User: The target is A-type ATP synthase subunit F from Candidatus Micrarchaeum acidiphilum ARMAN-2.

Target sequence: MEFEKIAVVGEPELVLGFKLIGIGDVFMEKDDSAVERLFSLIESKGYGLIMASESIRPHLQPASLKLIDTSLKPLVVFIPLPGENEEQESVEKLAKRVLGVDIQKLK

Starting minibinder: QALSEEEIREIALEALELLRRAFRNRERILEKFSDEHREEAVKFLGSYEDFAAKAIIKKAKKIMKELEEEEEDQ

Here is the predicted structure of the unmutated complex.
Amino acid sequence: MEFEKIAVVGEPELVLGFKLIGIGDVFMEKDDSAVERLFSLIESKGYGLIMASESIRPHLQPASLKLIDTSLKPLVVFIPLPGENEEQESVEKLAKRVLGVDIQKLK
Amino acid sequence: QALSEEEIREIALEALELLRRAFRNRERILEKFSDEHREEAVKFLGSYEDFAAKAIIKKAKKIMKELEEEEEDQ
Repeated sequence: MEFEKIAVVGEPELVLGFKLIGIGDVFMEKDDSAVERLFSLIESKGYGLIMASESIRPHLQPASLKLIDTSLKPLVVFIPLPGENEEQESVEKLAKRVLGVDIQKLK
Repeated sequence: QALSEEEIREIALEALELLRRAFRNRERILEKFSDEHREEAVKFLGSYEDFAAKAIIKKAKKIMKELEEEEEDQ
């Protein structure tokens, strides 16, 4: 099975949880170092999904943020620290509304 | 550069599947916690998966909305 991998960049509070889950490519970096890491991962083309801390966003130049916002392979998403974002809609309901699919929740 | 909503949905679904595969070994990881701490570990790990899944879906929504707005400007 030749699938793209996941990478995570951000603060220890964010990335250690993903490392515990089993994601091998986690990078504890912040500020300008995290920006450099993020673009290196994008340019490597070895990932289908890159997750970056929301704290990295203010350090990106507008042109760089636009490149990230339009990237689809890899898909780049920004993740808040646990407890900071309160999306009220469940993953299942959001996926149905936005993507038109019924995601069966794993128990 | 010209994208359809269908293409954006497919990319988002691929990303969700990658995330789901990454979390597949959750049970093995949970075995490393004592019974006393396992419930907390379950909530902790579940919150990480939820955050990432929601971010992927919200990213897809944003891109589809921007595509819709570009079409209206024509």

All structures and binding effects here come from computation, not measurement.

With the starting binder as the template, what does R21Y+F44Q+A52T do?

Model: It is predicted to bind more weakly, so the template stays. Binder Phe44 originally rests against target Gly17, Arg21 grazes target Phe3, and Ala52 lies near target Phe18, Met51 and Ile79. Polar groups at 44 and 52 may suit these nonpolar surroundings poorly, but the variant cannot be placed reliably, and no substitution is isolated.

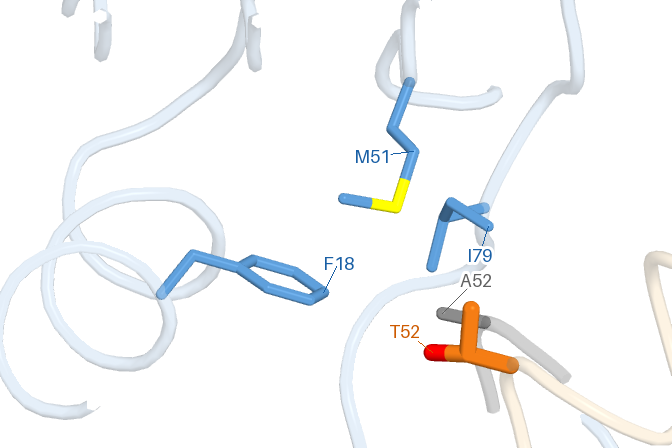
A52T overlaid on the template's pose, with the old side chain gray, the new one orange, and target Phe18, Met51 and Ile79 blue. In every panel, a dashed line is a polar contact in that particular model; a bond that most other predictions lack is treated as absent in the text.

User: What about A12Q+A55K?

Model: This pair is predicted to be deleterious. The template's Ala12 and Ala55 sit against target Leu99 and Val77, respectively. Long polar side chains may fit badly there, though the variant's binding geometry is uncertain.

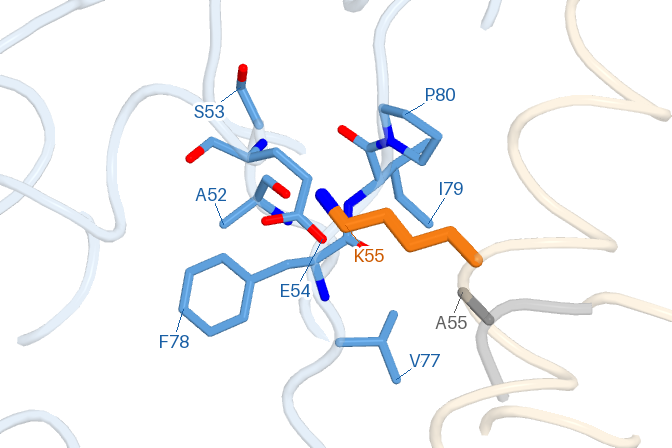
A55K overlaid on the template's pose, near target Val77, Phe78 and Ile79.

User: And A22V?

Model: It is predicted to be neutral and is not kept. Val22 retains alanine's contact with target Ile23 and also reaches target Ile6. Elsewhere, contacts are both gained and lost, perhaps cancelling out.

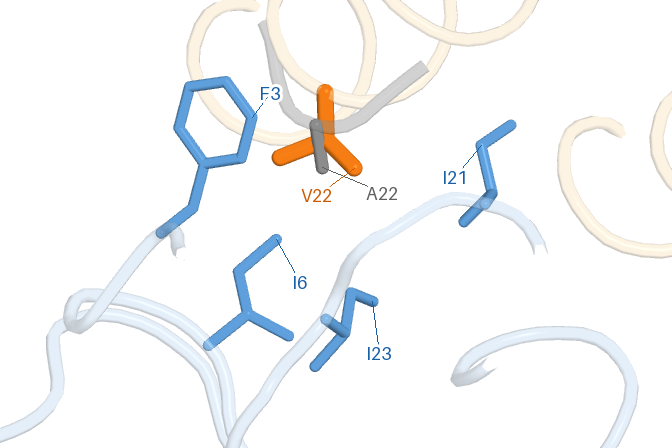
A22V beside target Ile6, Ile21 and Ile23.

User: How does L18F+L19E fare?

Model: It is far inferior by the score. On the template's first helix, Leu18 nestles against target Glu4, Ile6 and Gly48, while Leu19 brushes Ile6. Crowding by the ring or burial of the charge could be responsible, but there is no dependable model of the new contacts.

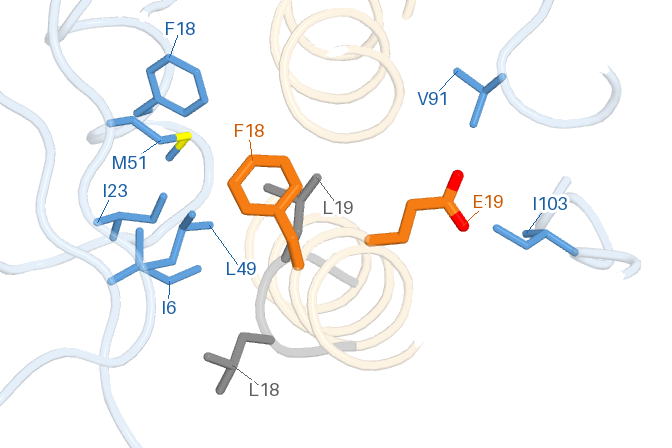
L18F+L19E overlaid on the template's pose, near target Ile6, Leu49 and Met51.

User: What happens with K54R+K59Q?

Model: The variant is predicted to bind more tightly and becomes the template. On the second helix, Arg54 preserves lysine's contacts with target Val91 and Leu94 and its hydrogen bond to the Glu89 backbone, though not the one to Glu87. Gln59 bonds to the backbone of target Asp69, whereas lysine bonded to that of Val76. The polar groups may be better positioned, but neither substitution can be credited alone.

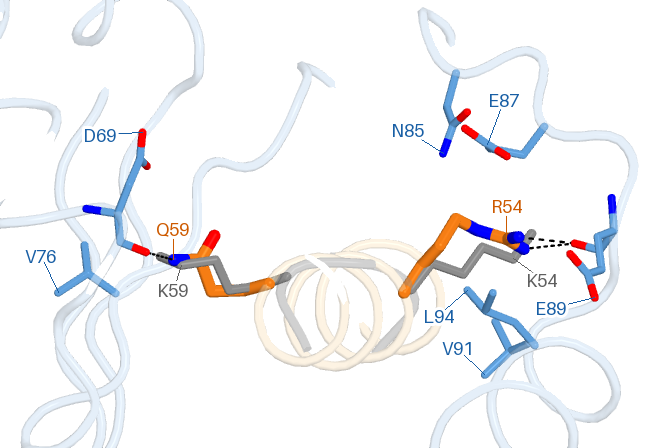
K54R+K59Q with target Asp69, Val76, Glu87 and Glu89.

User: What does F23Y do?

Model: Weaker binding is predicted, so Phe23 stays. Phenylalanine touches target Phe18 and Ile21, while tyrosine keeps only Ile21. This hydrophobic patch probably accommodates the added hydroxyl poorly.

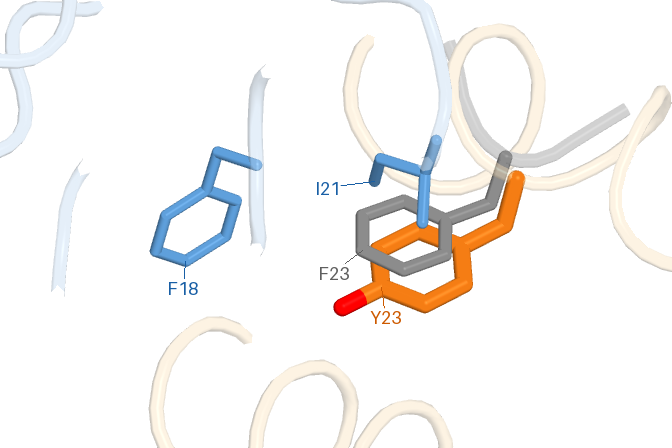
F23Y beside target Phe18 and Ile21.

User: And D50E+K58R+Q59K?

Model: It is comparable by the score, leaving the template unchanged. Glu50 still meets target Val91, and Arg58 keeps the salt bridge to target Glu87 but loses Leu94. Lys59 bonds to the target backbone at Ile68 and Val76 instead of Asp69. These look like exchanges of similar interactions, although opposing effects could be hidden.

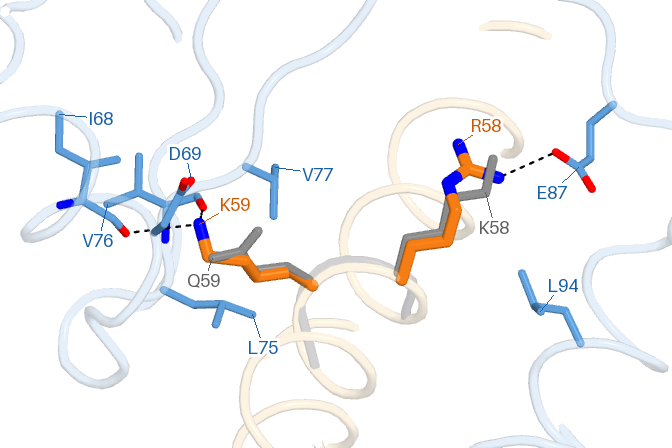
K58R+Q59K with target Ile68, Asp69, Val76 and Glu87.

User: How about I29V?

Model: The substitution is predicted to be neutral and is not adopted. Ile29 touches target Leu20 and Ile21, whereas the shorter valine makes no consistent contact. This suggests those contacts contribute little.

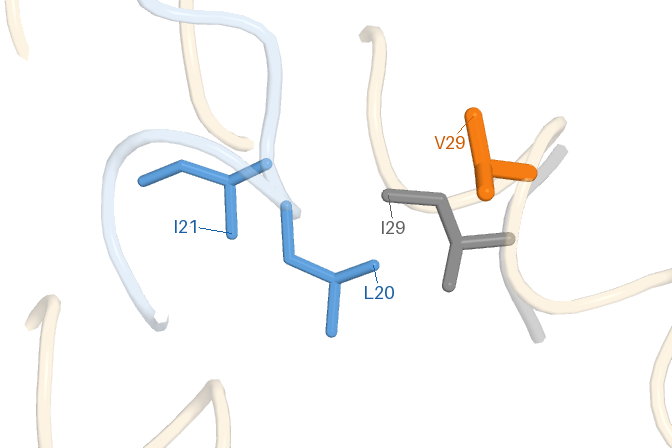
I29V near target Leu20 and Ile21.

User: What is the effect of Y48L?

Model: It is predicted to be beneficial and joins the template. Leucine stays against target Gly17 and Phe18, giving up tyrosine's contact with Leu14 and its hydrogen bond to the Glu13 backbone. Those losses do not explain the gain, but a smaller nonpolar side chain may sit more comfortably against this target helix.

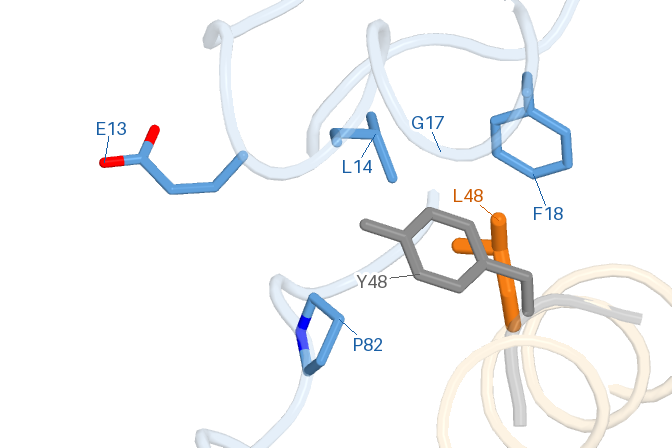
Y48L with target Glu13, Leu14, Gly17 and Phe18.

User: And D50V+I57W?

Model: Binding is predicted to be much weaker. In the template, Ile57 fits among target Leu94, Ala95, Val98 and Leu99, and Asp50 meets target Val91. Neither replacement holds a contact, the binder shifts, and its first helix loses contacts with target Leu99 and Val101. Tryptophan is plausibly too bulky, although D50V may contribute.

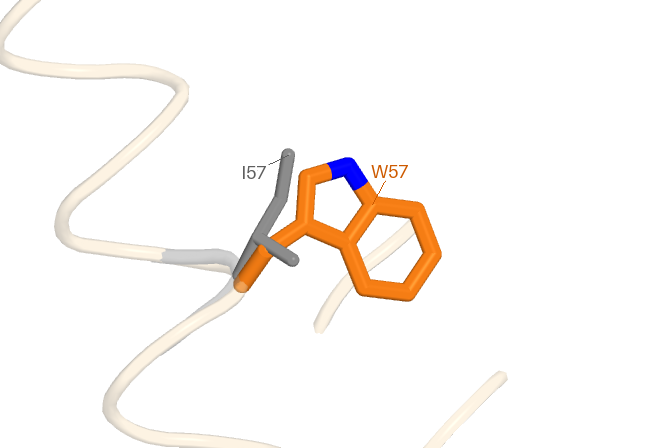
I57W with the old binder overlaid on the new pose, and no target residue close enough to draw.

User: What does F51L+A53L give?

Model: This variant is superior by the score and becomes the template. Leu51 adds target Pro80 to phenylalanine's contact with Pro82. Where Ala53 only grazes target Val91, Leu53 settles against both Val91 and Ile103. Binder Ala15 and Leu19 also gain target Leu49 and Met51, respectively. Fuller hydrophobic packing is a likely reason, with each substitution's share unknown.

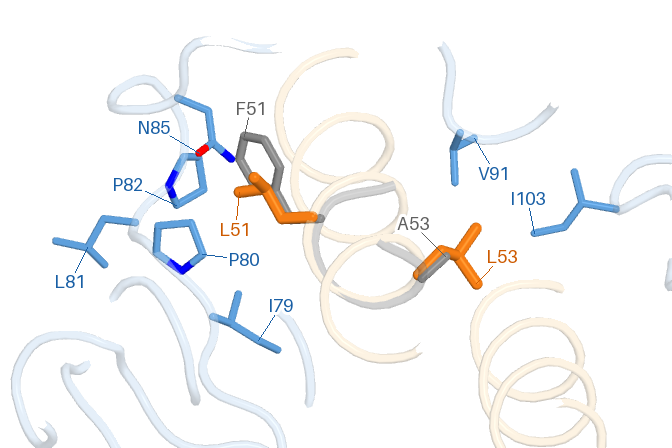
F51L+A53L with target Pro80, Pro82, Val91 and Ile103.

User: How does F23Y+L53V compare?

Model: It is predicted to be strongly deleterious. Tyr23 holds neither target Phe18 nor Ile21, while Val53 retains both of leucine's partners. Binder Leu13 and Glu17 also lose target Leu106. The earlier F23Y result implicates tyrosine, though the shorter valine may add to the cost.

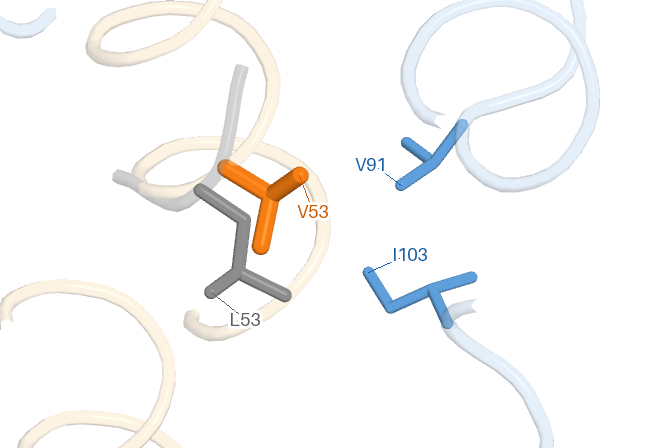
L53V beside target Val91 and Ile103.

User: What about F23R+K61Q?

Model: By the score, it is inferior. Arg23 loses target Phe18 and only skims Ile21. Gln61 keeps target Val98 while removing a positive charge near target Arg97. Any relief of repulsion seems outweighed by losing the phenylalanine's hydrophobic contacts.

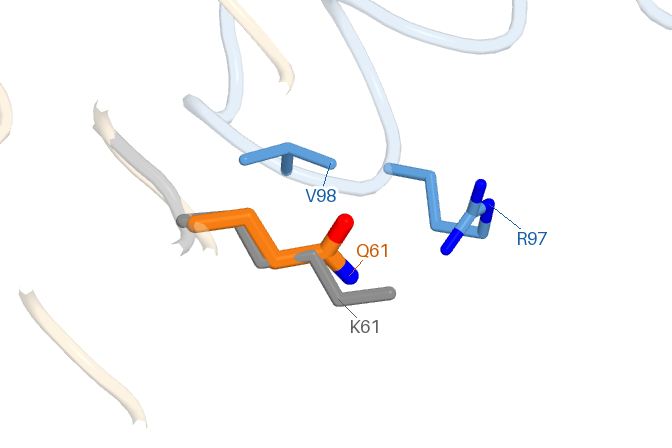
K61Q beside target Arg97 and Val98.

User: And L16F+L48V+L53E?

Model: The variant is predicted to bind much more weakly. Phe16 reaches target Ile103, where leucine only brushes Leu99 and Leu106. However, Val48 loses target Gly17, Glu53 loses target Ile103, and binder Lys58 loses its salt bridge to target Glu87. A charge beside hydrophobic target Val91 and thinner packing at 48 are plausible causes, but cannot be separated from L16F.

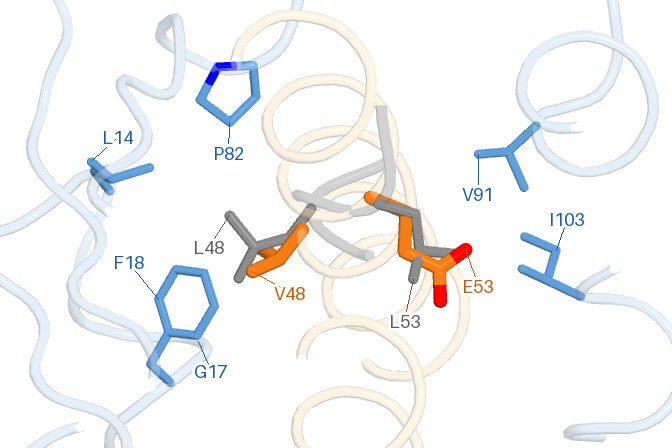
L48V+L53E with target Gly17, Phe18, Val91 and Ile103.

User: What happens with L3I+I57L?

Model: Predicted binding is about the same, so the template stays. Ile3 meets target Leu72 as leucine does. Leu57 keeps target Leu94, Ala95 and Leu99 but loses Val98. Both sites appear to tolerate an aliphatic side chain of the same size.

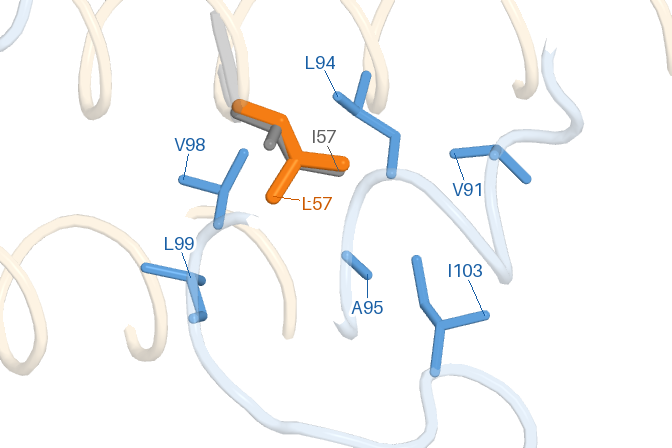
I57L among target Leu94, Ala95, Val98 and Leu99.

User: How does I11S+S47E+I63M fare?

Model: Tighter binding is predicted, and all three substitutions enter the template. Ser11 keeps isoleucine's contact with target Leu72 and adds a hydrogen bond to its backbone. Met63 retains target Thr70 and trades Leu72 for Asp69 and Leu75. Glu47, like serine, scarcely reaches the target loop at Gly83. A better fit around the target's Leu72 loop may explain the gain, though no substitution is tested alone.

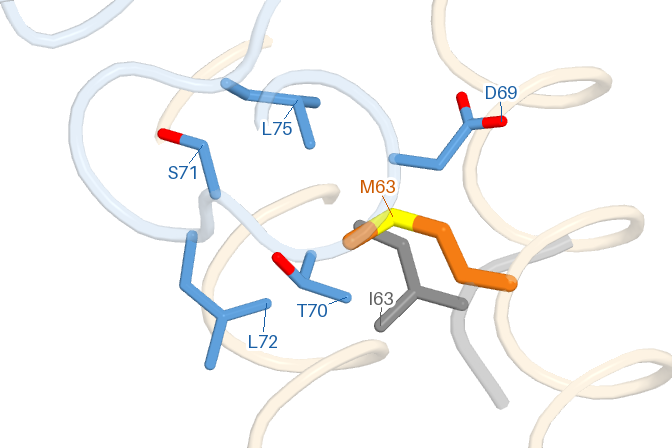
I63M with target Asp69, Thr70, Leu72 and Leu75.

User: And D50E+A52S+K61E?

Model: The combination is predicted to be neutral and is not kept. Glu61 turns the like-charge pairing with target Arg97 into a salt bridge, and Glu50 meets target Val91 more fully. However, Ser52 loosens alanine's contact with target Phe18, and binder Glu70 loses its salt bridge to target Lys66. These changes may offset one another.

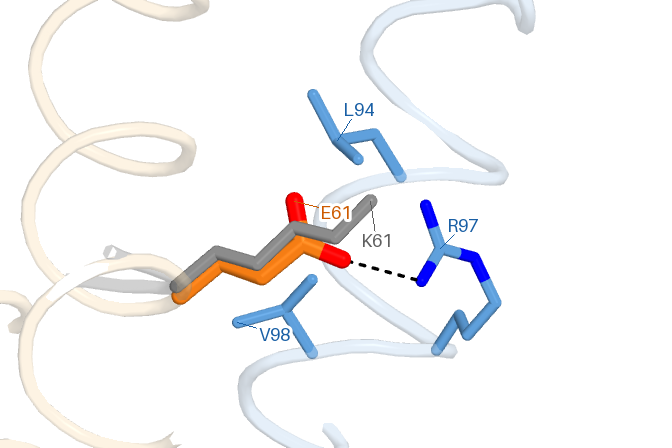
K61E near target Leu94, Arg97 and Val98.

User: Which design is best overall?

Model: The best carries I11S+S47E+Y48L+F51L+A53L+K54R+K59Q+I63M. It is far superior to the start by the score, and its interface is modelled with confidence.

Final sequence: QALSEEEIRESALEALELLRRAFRNRERILEKFSDEHREEAVKFLGELEDLALRAIIKQAKKMMKELEEEEEDQ

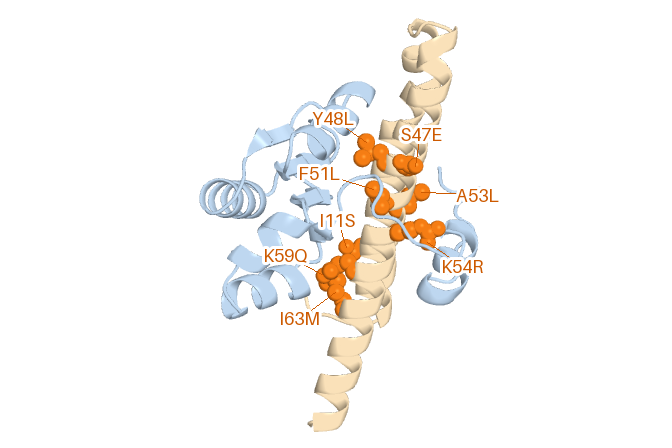
The final complex, with the target pale blue, the binder pale orange, and side chains that differ from the start as orange spheres.

User: What does this target want from a binder?

Model: The predictions favor medium-sized aliphatic side chains along the binder's second helix: Leu48 against target Gly17 and Phe18, Leu51 against target Pro80 and Pro82, Leu53 against target Val91 and Ile103, and isoleucine or leucine at 57 against target Leu94 and Ala95. On the first helix, they favor Phe23 against target Phe18 and Ile21. Of these preferences, only those at 23 and 48 rest on single substitutions.

Around that core, the favored design hydrogen-bonds through Ser11, Arg54 and Gln59 to target Leu72, Glu89 and Asp69, respectively. It also pairs Lys58 with target Glu87 and lays Met63 against target Thr70 and Leu75.

The predictions argue against tyrosine at binder position 23. With less certainty, since the substitutions come in groups, they disfavor charges at 19, 23, 53 and 55, glutamine at 12 and 44, and large aromatics at 18 and 57. An extra contact or salt bridge does not ensure tighter predicted binding, so preserving the hydrophobic fit comes first.